Student: The binder, an antibody Fv, covers a patch of strands and loops on a putative copper-binding protein from Streptomyces. Here are the sequences, each chain numbered sequentially.

Target: MIEGFRFVPQSVTVSVGDSVRWINNDNADHTTTSDGPSWDSGVLTPGRSFTRVFATRGTFTYHCAIHPSMTGTITVQ
Starting VH and VL: VH: QVQLQQPGAELVKPGASVRLSCKASGYTFTDYLIYWVRQRPGQGLQSIGGINTDDDEKNFNERFKTKATLTVDKSSSIAYLQLNSLTSEDSAVYYCTRMGSIEAGSYRIYWGQGTLVTVSA VL: DIQMTQTTSSLSASLGDRVTISCRASQDISNSLNWYQQKPDGTVKLLIYYASRLYSGVSSRFSGSGSGTDYSLTIKNLEQEDIATYFCQQKSNVPLTFGGGTKLEIK

Computed backbone of the complex, before any changes:
Amino acid sequence: MIEGFRFVPQSVTVSVGDSVRWINNDNADHTTTSDGPSWDSGVLTPGRSFTRVFATRGTFTYHCAIHPSMTGTITVQ
Amino acid sequence: QVQLQQPGAELVKPGASVRLSCKASGYTFTDYLIYWVRQRPGQGLQSIGGINTDDDEKNFNERFKTKATLTVDKSSSIAYLQLNSLTSEDSAVYYCTRMGSIEAGSYRIYWGQGTLVTVSA
Amino acid sequence: DIQMTQTTSSLSASLGDRVTISCRASQDISNSLNWYQQKPDGTVKLLIYYASRLYSGVSSRFSGSGSGTDYSLTIKNLEQEDIATYFCQQKSNVPLTFGGGTKLEIK
């Protein structure tokens, strides 16, 4: 969930093979962009979503490319 | 309404191959991993392997690396399990399952109804 | 590969009982464990994910606990509809593997 210029929840734990879906519930544009090379949703206008499979164990930090202080973490264990 | 549709049964001869289908509907096919599981009569669930439907990355239980092949048809939203060199030991129900996702605190996993494969001379 | 062991293959209990089904992993799986119910007709349903989280629409009579290598599924106030085989599955590393199952019968 993207809401109030934040990723909610900011930290998410999933199991190997699960997907994560981000939905933009703000009236502003946002992205979900990996701090590494892994993914970039591109611009998500209000109401749009992005979904990604997490098939490998690890800790993956990410941010909004438009609002760089918006950060989040996906832990796959 | 998410569905994973599998044929009910397949009858095959020893030594032959079979390709089992899993038709996905009600969601974006490339957003979720498809995993395959078999269950021999009176026995527990055995993991075969899974396929990332977006990039075709696969993983296999070691026991099935040469027995099984996993593919997808993205345009038709169908996952396939091909089983080679069938023996009576391969007679089982074969399930496909869609792995879960986290969205807005929700988590969902779906299973197909299974395909009964009978290997008989 | 991570081996999952359910040492009890069959369990018999009475209506209204509380039963506990155990599952042990061959290595630490960091709570990445699911519990499934398979009815006699072959239908499989998720009950618990990530060791202790109740799946949507599943009765609160079901609960999961454990950590590291040792995990449990608890069923309170046993009902007739709970006749099934219960499987654990680890999702910590590929291949994703299952326990052998515990068949629950009602006396």
């Amino acid at each position: 969930m993207i809401e109030g210029f934040r990723f909610v929840p900011q930290s998410v734990t999933v199991s190997v093979g699960d997907s994560v879906r981000w939905i933009n519930n703000d009236n502003a544009d946002h992205t979900t962009t990996s701090d590494g090379p892994s993914w970039d949703s591109g611009v998500l206008t209000p109401g749009r979503s992005f979904t990604r499979v997490f098939a490998t164990r690890g800790t993956f930090t990410y941010h909004c490319a438009i609002h760089p202080s918006m950060t989040g973490t996906i832990t796959v264990q | 309404q998410v569905q994973l549709q599998q044929p009910g049964a397949e009858l095959v001869k020893p030594g032959a191959s079979v390709r089992l289908s899993c038709k996905a509907s009600g969601y974006t096919f490339t957003d979720y991993l498809i995993y395959w599981v078999r269950q021999r009569p009176g026995q527990g669930l055995q993991s075969i392997g899974g396929i990332n439907t977006d990039d075709d990355e696969k993983n296999f239980n070691e026991r099935f690396k040469t027995k099984a092949t996993l593919t997808v048809d993205k345009s038709s939203s169908i996952a396939y399990l091909q089983l080679n060199s069938l023996t009576s030991e391969d007679s089982a129900v074969y399930y496909c399952t869609r792995m879960g996702s986290i969205e807005a605190g929700s988590y969902r996993i779906y299973w197909g109804q299974g395909t009964l494969v009978t290997v008989s001379a | 590969d991570i081996q999952m062991t359910q040492t009890t293959s069959s369990l018999s209990a009475s209506l209204g009982d509380r039963v506990t089904i155990s599952c042990r992993a061959s290595q630490d799986i960091s709570n990445s464990l699911n519990w499934y119910q398979q009815k006699p007709d072959g239908t499989v349903k998720l009950l618990i994910y990530y060791a202790s989280r109740l799946y949507s629409g599943v009765s609160s009579r079901f609960s999961g606990s454990g950590s590291g290598t040792d995990y449990s599924l608890t069923i309170k106030n046993l009902e007739q509809e709970d006749i099934a085989t219960y499987f654990c599955q680890q999702k910590s590393n590929v291949p994703l593997t299952f326990g052998g199952g515990t068949k629950l019968e009602i006396k």

What does that patch offer a binder?

Tutor: A mixture. Val12, Val14, Val16 and Val53 are hydrophobic; Ser15, Ser19, Thr51 and Gln77 are polar; Asp18 is negative, and Arg21 and Arg57 are positive. I'll mark every binder residue VH or VL, so an unmarked residue is the target's. Nobody has measured binding here: the structures and the outcomes are all computed predictions.

Student: The first candidate is VH Tyr32Phe + VL Ser92Gln. How does it fare?

Tutor: It is predicted to be strongly deleterious, so the baseline stays as it was. VH Tyr32, in CDR-H1, packs against Ser19. VL Ser92, in CDR-L3, hydrogen-bonds to Arg57 and to the backbone of Gln77. The model doesn't settle on a placement for the new side chains, so the contacts can't explain the drop or divide the blame.

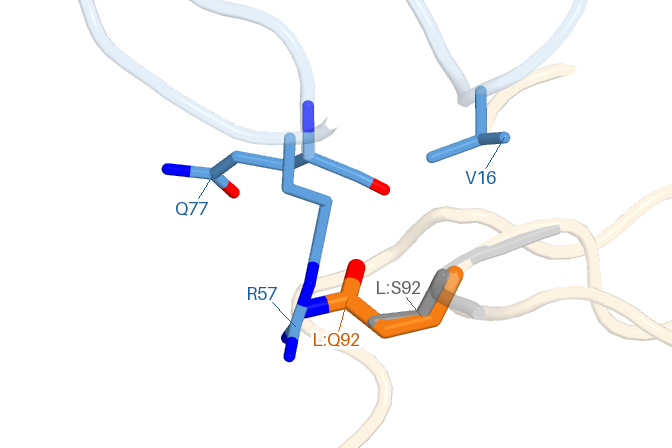
VL Ser92Gln near Val16, Arg57 and Gln77, with the old side chain gray, the new one orange and the target's residues blue. Throughout, dashed lines are the polar contacts of just the one model drawn; the description keeps to bonds found in a majority of the models.

Student: Next is VH Gly100His + VL Ser32Ala. What happens?

Tutor: Computed binding goes down a long way, and neither swap is kept. VH Gly100, in CDR-H3, makes a backbone-to-backbone hydrogen bond with Ser19. VL Ser32, in CDR-L1, hydrogen-bonds to Ser15 and to the backbone of Gln77. Histidine brings a bulky ring where glycine has no side chain, which may crowd that spot, but the new contacts are unresolved.

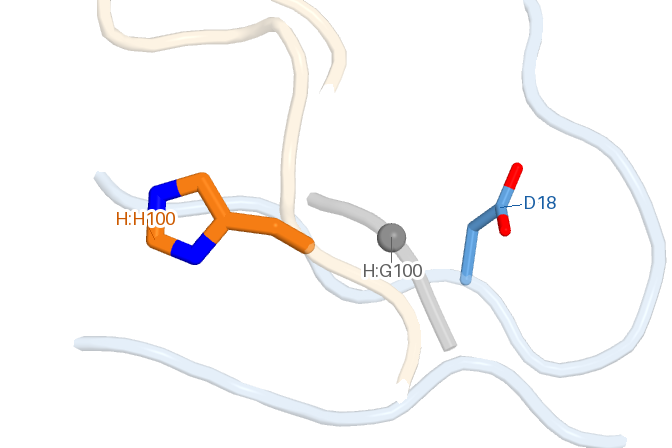
VH Gly100His laid onto the earlier design's pose, with Asp18 drawn.

Student: And VH Tyr32Trp + VL Ser30Gly?

Tutor: Inferior by the score, and by a wide margin; the baseline is unchanged. VH Tyr32 rests on Ser19, while VL Ser30, in CDR-L1, touches Gln77. Tryptophan is larger than tyrosine and may not fit, though glycine also removes a side chain, and the pair can't be separated.

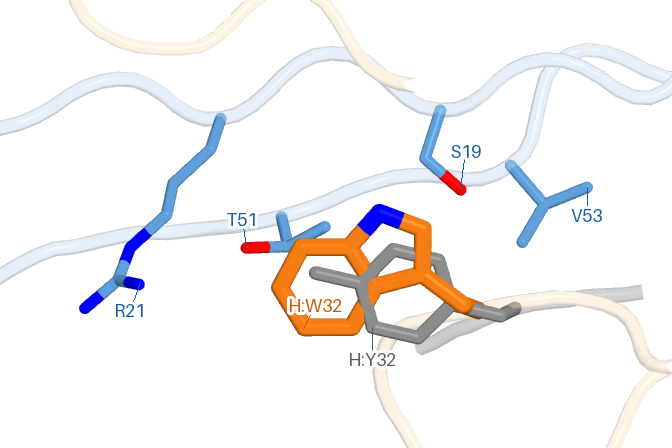
VH Tyr32Trp with Ser19, Arg21, Thr51 and Val53.

Student: Suppose VL Ser30Gly comes with VL Ser92Ile instead.

Tutor: Predicted affinity decreases, plainly though not drastically, and both swaps are dropped. In the baseline, VL Ser30 packs on Gln77 and VL Ser92 hydrogen-bonds to Arg57 and Gln77. An isoleucine side chain can't hydrogen-bond, which probably suits these polar neighbors poorly. How much glycine adds to the loss is unknown.

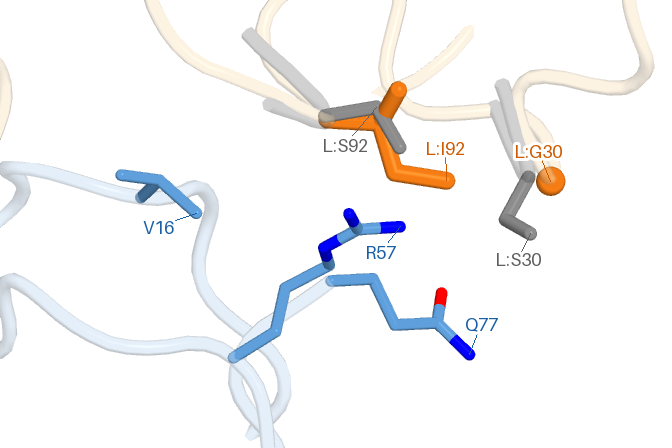
VL Ser92Ile and VL Ser30Gly beside Val16, Arg57 and Gln77.

Student: What about VH Ile102Pro + VL Lys91Arg?

Tutor: This pair is predicted to be highly deleterious, and the baseline stands. VH Ile102, in CDR-H3, packs on Val14 and shares backbone hydrogen bonds with Ser19 and Arg21. VL Lys91, in CDR-L3, packs on Ser15, bonds backbone-to-backbone with Val16 and forms a salt bridge with Asp18. Proline lacks the backbone N–H of other residues, so it may disrupt the VH pairing. Arginine keeps the positive charge, so loss of charge can't be the reason.

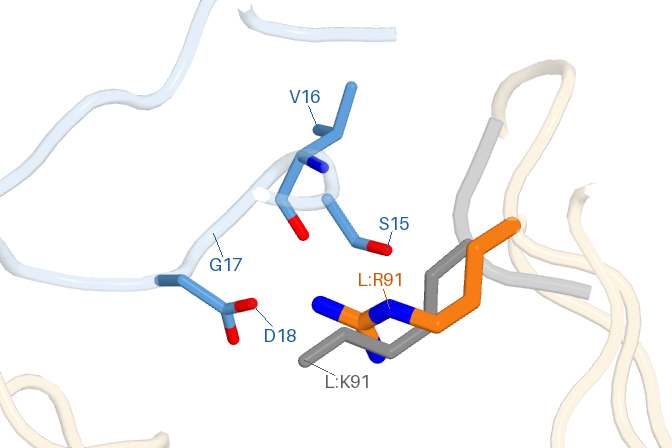
VL Lys91Arg laid onto the earlier design's pose, with Ser15, Val16, Gly17 and Asp18.

Student: Then VL Ser92Gln + VL Val94Trp?

Tutor: Predicted affinity increases, and both swaps join the baseline. VL Gln92 gives up the hydrogen bonds to Arg57 but packs on Arg57 and Gln77, and still bonds to the backbone of Gln77. VL Val94, also in CDR-L3, has only slight contact with Val16; as tryptophan it packs on Val16, Gly17 and Ala55 and hydrogen-bonds to Ala55's backbone. The broad aromatic side chain probably helps by covering more surface, but the two arrive together.

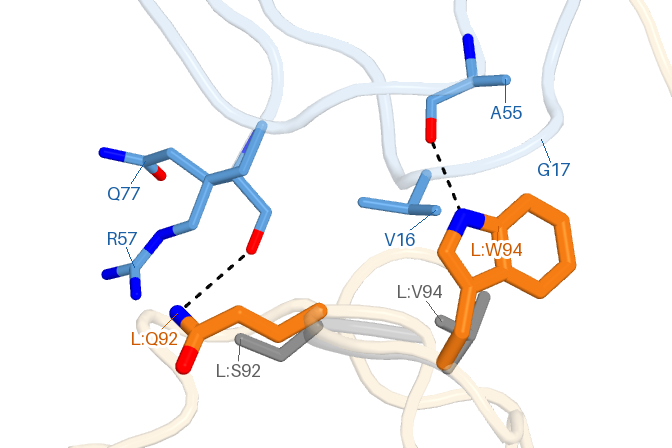
VL Ser92Gln and VL Val94Trp with Val16, Gly17, Ala55, Arg57 and Gln77.

Student: On that baseline, how about VH Asp31Gly + VH Tyr32Phe + VH Glu103Met?

Tutor: Superior by the score, so all three are carried forward. In CDR-H1, VH Gly31 keeps its backbone hydrogen bond to Ser19 but loses the packing on Thr51, which VH Phe32 picks up while staying on Ser19. In CDR-H3, VH Met103 trades Glu103's salt bridge with Arg21 for packing on Arg21 and Ile23. Methionine's hydrophobic side chain plausibly suits Ile23, yet no single swap can claim the gain.

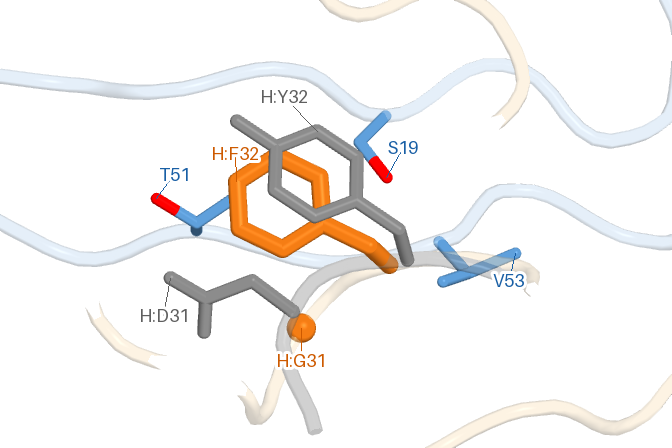
VH Asp31Gly and VH Tyr32Phe with Ser19, Thr51 and Val53.

Student: Now VL Tyr50Ser + VL Lys91Leu.

Tutor: Computed binding falls sharply, and the baseline keeps both original residues. VL Tyr50, in CDR-L2, packs on Thr13 and hydrogen-bonds to Gln77; VL Lys91 holds its salt bridge with Asp18. Leucine has no charge to offer Asp18, and serine is much smaller than tyrosine. Either loss could matter, but the model shows no reliable replacement contacts.

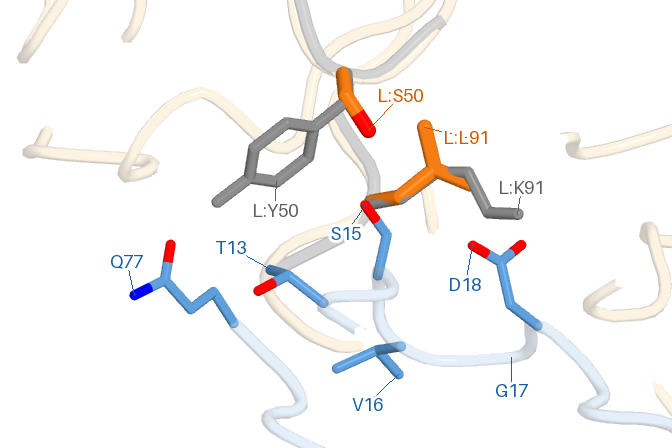
VL Lys91Leu and VL Tyr50Ser laid onto the earlier design's pose, with Thr13, Ser15, Val16, Gly17, Asp18 and Gln77.

Student: How does VH Phe32Val + VL Ser32Ala compare?

Tutor: It is predicted to be neutral, so the baseline isn't replaced. VH Val32 makes only marginal contact with Ser19 and Val53, where phenylalanine packed on Ser19 and Thr51. VL Ala32 loses the hydrogen bonds to Ser15 and Gln77. Elsewhere, VH Leu33 gains packing on Val53 and VH Ser101 gains a hydrogen bond to Ser19, which may offset those losses.

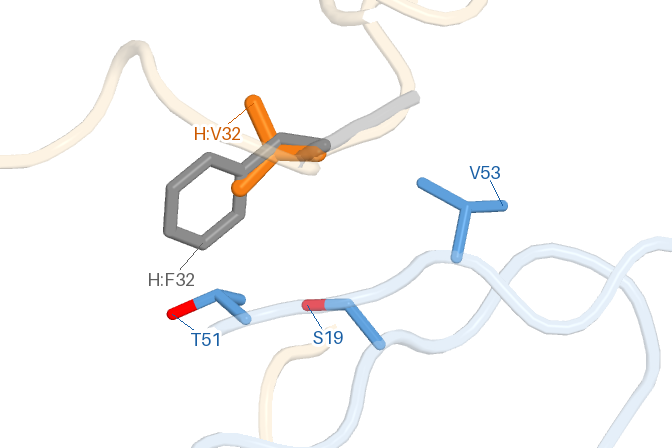
VH Phe32Val with Ser19, Thr51 and Val53.

Student: Try VH Tyr107Arg + VL Leu96Glu.

Tutor: That one is far inferior by the score, and nothing carries over. VH Tyr107, in CDR-H3, packs on Asp18 and hydrogen-bonds to it. VL Leu96, in CDR-L3, lightly touches Val16. An arginine might be expected to welcome negative Asp18, so charge matching there doesn't account for the result. A charged glutamate near hydrophobic Val16 may contribute.

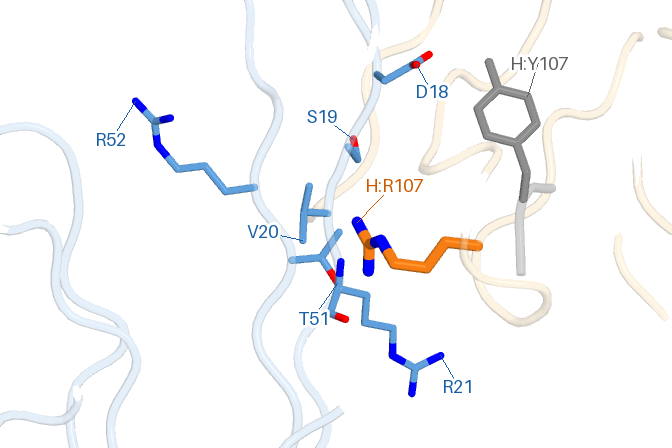
VH Tyr107Arg laid onto the earlier design's pose, with Asp18, Ser19, Val20, Arg21, Thr51 and Arg52.

Student: And VH Asn52Trp + VL Lys91Tyr?

Tutor: Predicted affinity decreases greatly; both swaps are discarded. VH Asn52, in CDR-H2, packs on Val53, and VL Lys91 again supplies the salt bridge to Asp18. Tyrosine has no positive charge to replace it, a likely cost, while the large tryptophan may add its own. The contacts of the new pair remain undefined.

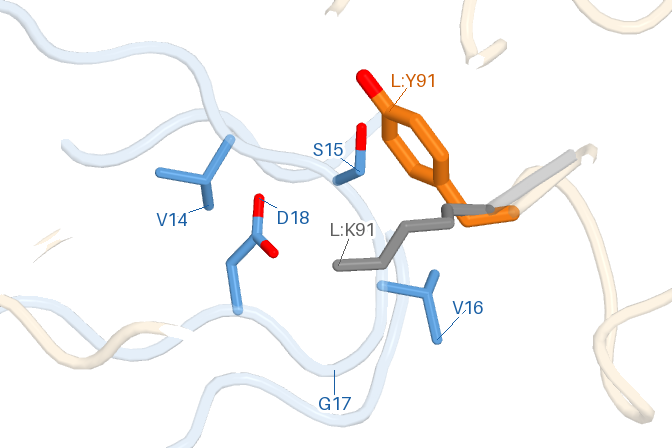
VL Lys91Tyr laid onto the earlier design's pose, with Val14, Ser15, Val16, Gly17 and Asp18.

Student: What does VH Tyr107Gln + VL Lys91Arg do?

Tutor: It is predicted to be severely deleterious, leaving the baseline alone. Both original residues engage Asp18: VH Tyr107 by packing and a hydrogen bond, VL Lys91 by a salt bridge. Glutamine is polar but lacks tyrosine's aromatic ring, which may be part of the problem. Arginine is again paired with another swap, so its own effect stays hidden.

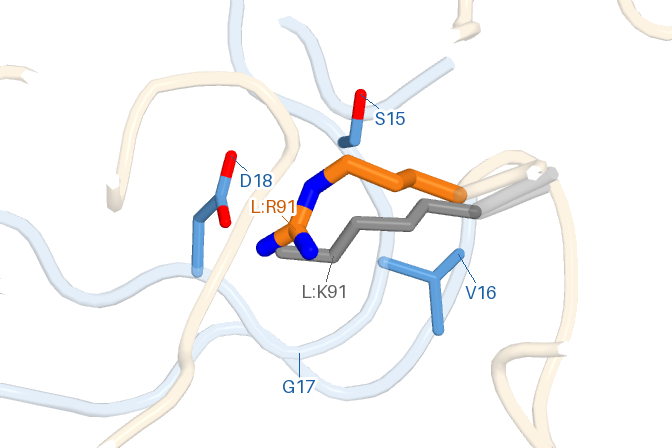
VL Lys91Arg laid onto the earlier design's pose, with Ser15, Val16, Gly17 and Asp18.

Student: Next, VH Phe32Trp + VH Gly100Asp.

Tutor: Computed binding goes down steeply, so the baseline keeps phenylalanine and glycine. VH Phe32 packs on Ser19 and Thr51; VH Gly100 pairs with Ser19 through the backbone. Aspartate puts a negative charge in a region that includes Asp18, so repulsion is possible. The larger tryptophan could be equally to blame.

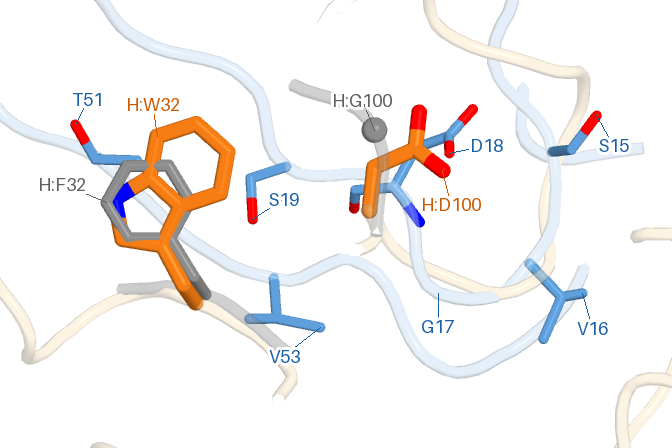
VH Gly100Asp and VH Phe32Trp laid onto the earlier design's pose, with Ser15, Val16, Gly17, Asp18, Ser19, Thr51 and Val53.

Student: VH Asn52Leu + VH Ser106Val?

Tutor: It is predicted to be beneficial, and both swaps enter the baseline. VH Leu52 still packs on Val53, now with a hydrophobic side chain in place of a polar one, a plausible improvement. VH Ser106, in CDR-H3, has no steady target contact before or after, so any role for valine there is unexplained. VH Gly31 also gains a backbone-to-backbone hydrogen bond with Val53, while VL Trp94 loses its packing on Gly17.

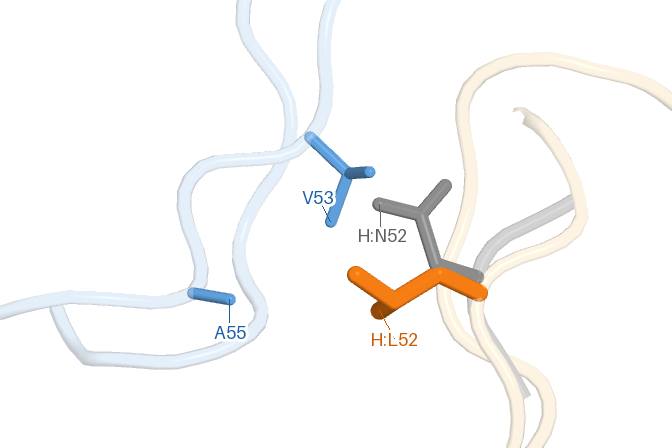
VH Asn52Leu with Val53 and Ala55.

Student: Against this baseline, what about VH Leu33Asn + VH Asp54Ile + VH Tyr107His?

Tutor: Much inferior by the score; all three are rejected. VH Leu33, in CDR-H1, packs on Gly17; VH Asp54, in CDR-H2, makes slight contact with Val53; and VH Tyr107 packs on and hydrogen-bonds to Asp18. Asparagine swaps a hydrophobic side chain for a polar one, which may cost packing. The three can't be told apart, and their new positions are uncertain.

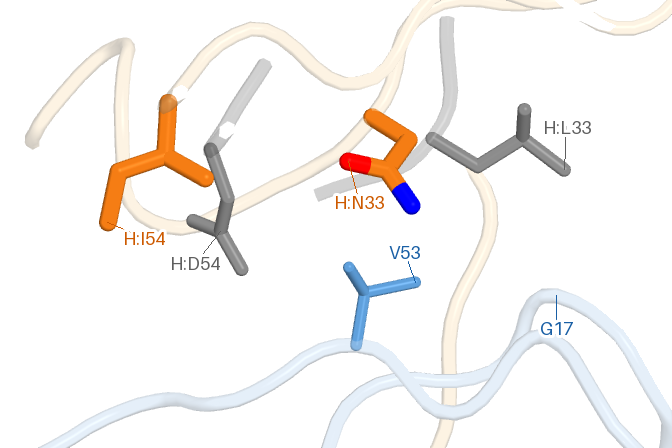
VH Leu33Asn and VH Asp54Ile laid onto the earlier design's pose, with Gly17 and Val53.

Student: Then VH Phe32Trp + VH Leu52Tyr.

Tutor: A large drop in predicted affinity, and the baseline holds. VH Phe32 packs on Ser19 and Thr51, VH Leu52 on Val53. Both replacements are bulkier, so crowding is a reasonable guess, though no dependable new contacts are available to test it.

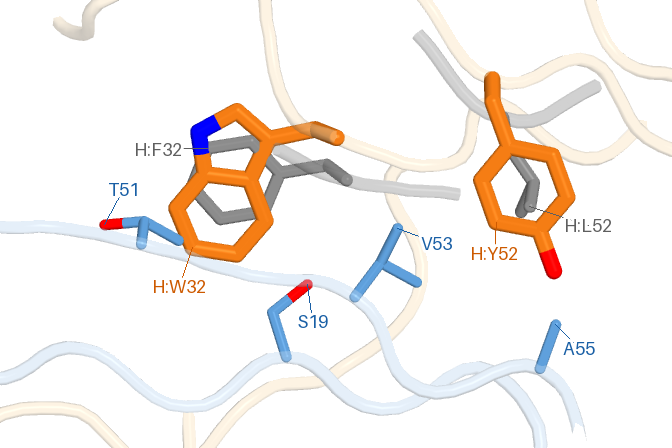
VH Leu52Tyr and VH Phe32Trp laid onto the earlier design's pose, with Ser19, Thr51, Val53 and Ala55.

Student: How about VH Gly31Glu + VL Gln92Ser?

Tutor: Strongly deleterious, by prediction, so neither is adopted. VH Glu31 keeps the backbone hydrogen bond to Ser19 and gains packing and a hydrogen bond on Thr51, but the backbone pairing with Val53 disappears. VL Ser92 keeps its hydrogen bond to Gln77's backbone but loses the packing on Arg57 and Gln77. With gains and losses this mixed, the contacts don't explain so large a fall.

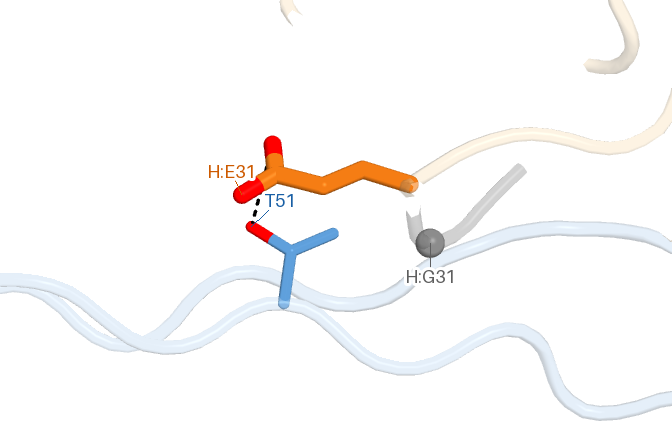
VH Gly31Glu with Thr51.

Student: And VH Ser101Ile + VL Ser32Lys?

Tutor: Computed binding drops heavily, and the baseline is unchanged. VH Ser101, in CDR-H3, packs on Ser19; VL Ser32 hydrogen-bonds to Ser15 and Gln77's backbone. Both new side chains are much larger than serine, so poor fit is possible, but which one does the damage is unclear.

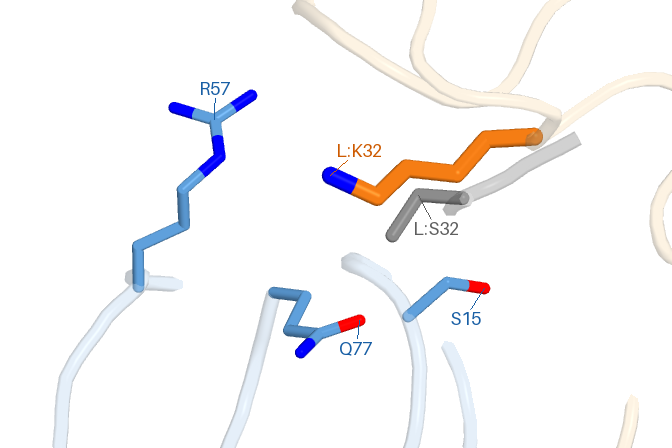
VL Ser32Lys with Ser15, Arg57 and Gln77.

Student: So which design finishes best?

Tutor: The baseline carrying VH Asp31Gly, Tyr32Phe, Asn52Leu, Glu103Met and Ser106Val, with VL Ser92Gln and Val94Trp. It is predicted to be far superior to the start.

Final VH and VL: VH: QVQLQQPGAELVKPGASVRLSCKASGYTFTGFLIYWVRQRPGQGLQSIGGILTDDDEKNFNERFKTKATLTVDKSSSIAYLQLNSLTSEDSAVYYCTRMGSIMAGVYRIYWGQGTLVTVSA VL: DIQMTQTTSSLSASLGDRVTISCRASQDISNSLNWYQQKPDGTVKLLIYYASRLYSGVSSRFSGSGSGTDYSLTIKNLEQEDIATYFCQQKQNWPLTFGGGTKLEIK

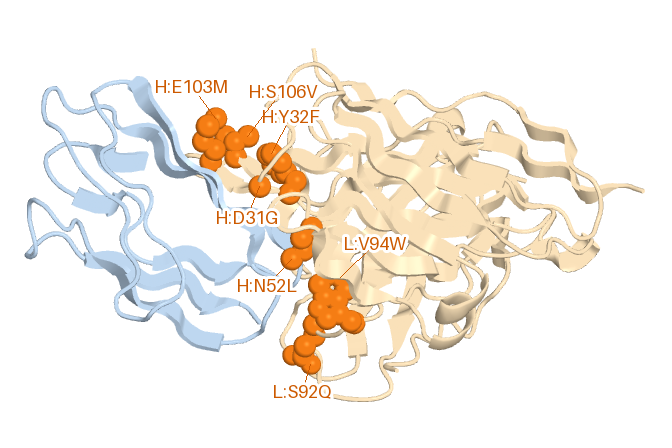
The whole final complex, with the target pale blue, the binder pale orange and the side chains that differ from the start shown as orange spheres.

Student: What does this target want from a binder, then?

Tutor: The predictions favor keeping VL Lys91 and VH Tyr107 opposite Asp18: every replacement tried at either position, arginine included, sits in a heavily losing candidate, though always with a partner. They favor VH Gly100 without a side chain, and a hydrophobic VH Leu52 of moderate size against Val53, since tryptophan and tyrosine there both appear in losing pairs.

At VH 32, phenylalanine belongs to the best design, valine comes out neutral in its pair, and tryptophan loses in all three of its candidates. On the light chain, VL Trp94 covers Val16 and Ala55, while VL Gln92 reaches Arg57 and Gln77. Glutamine's record is mixed, though: it loses beside VH Tyr32Phe, then gains beside VL Val94Trp, so context matters. VH Met103 suits Arg21 and Ile23 within its winning trio.

What to avoid, on these predictions, is extra bulk at VH 32, 52 and 100, and giving up the Lys91 and Tyr107 contacts with Asp18. Because no swap was tried alone, each lesson is a lead to test rather than a proven rule.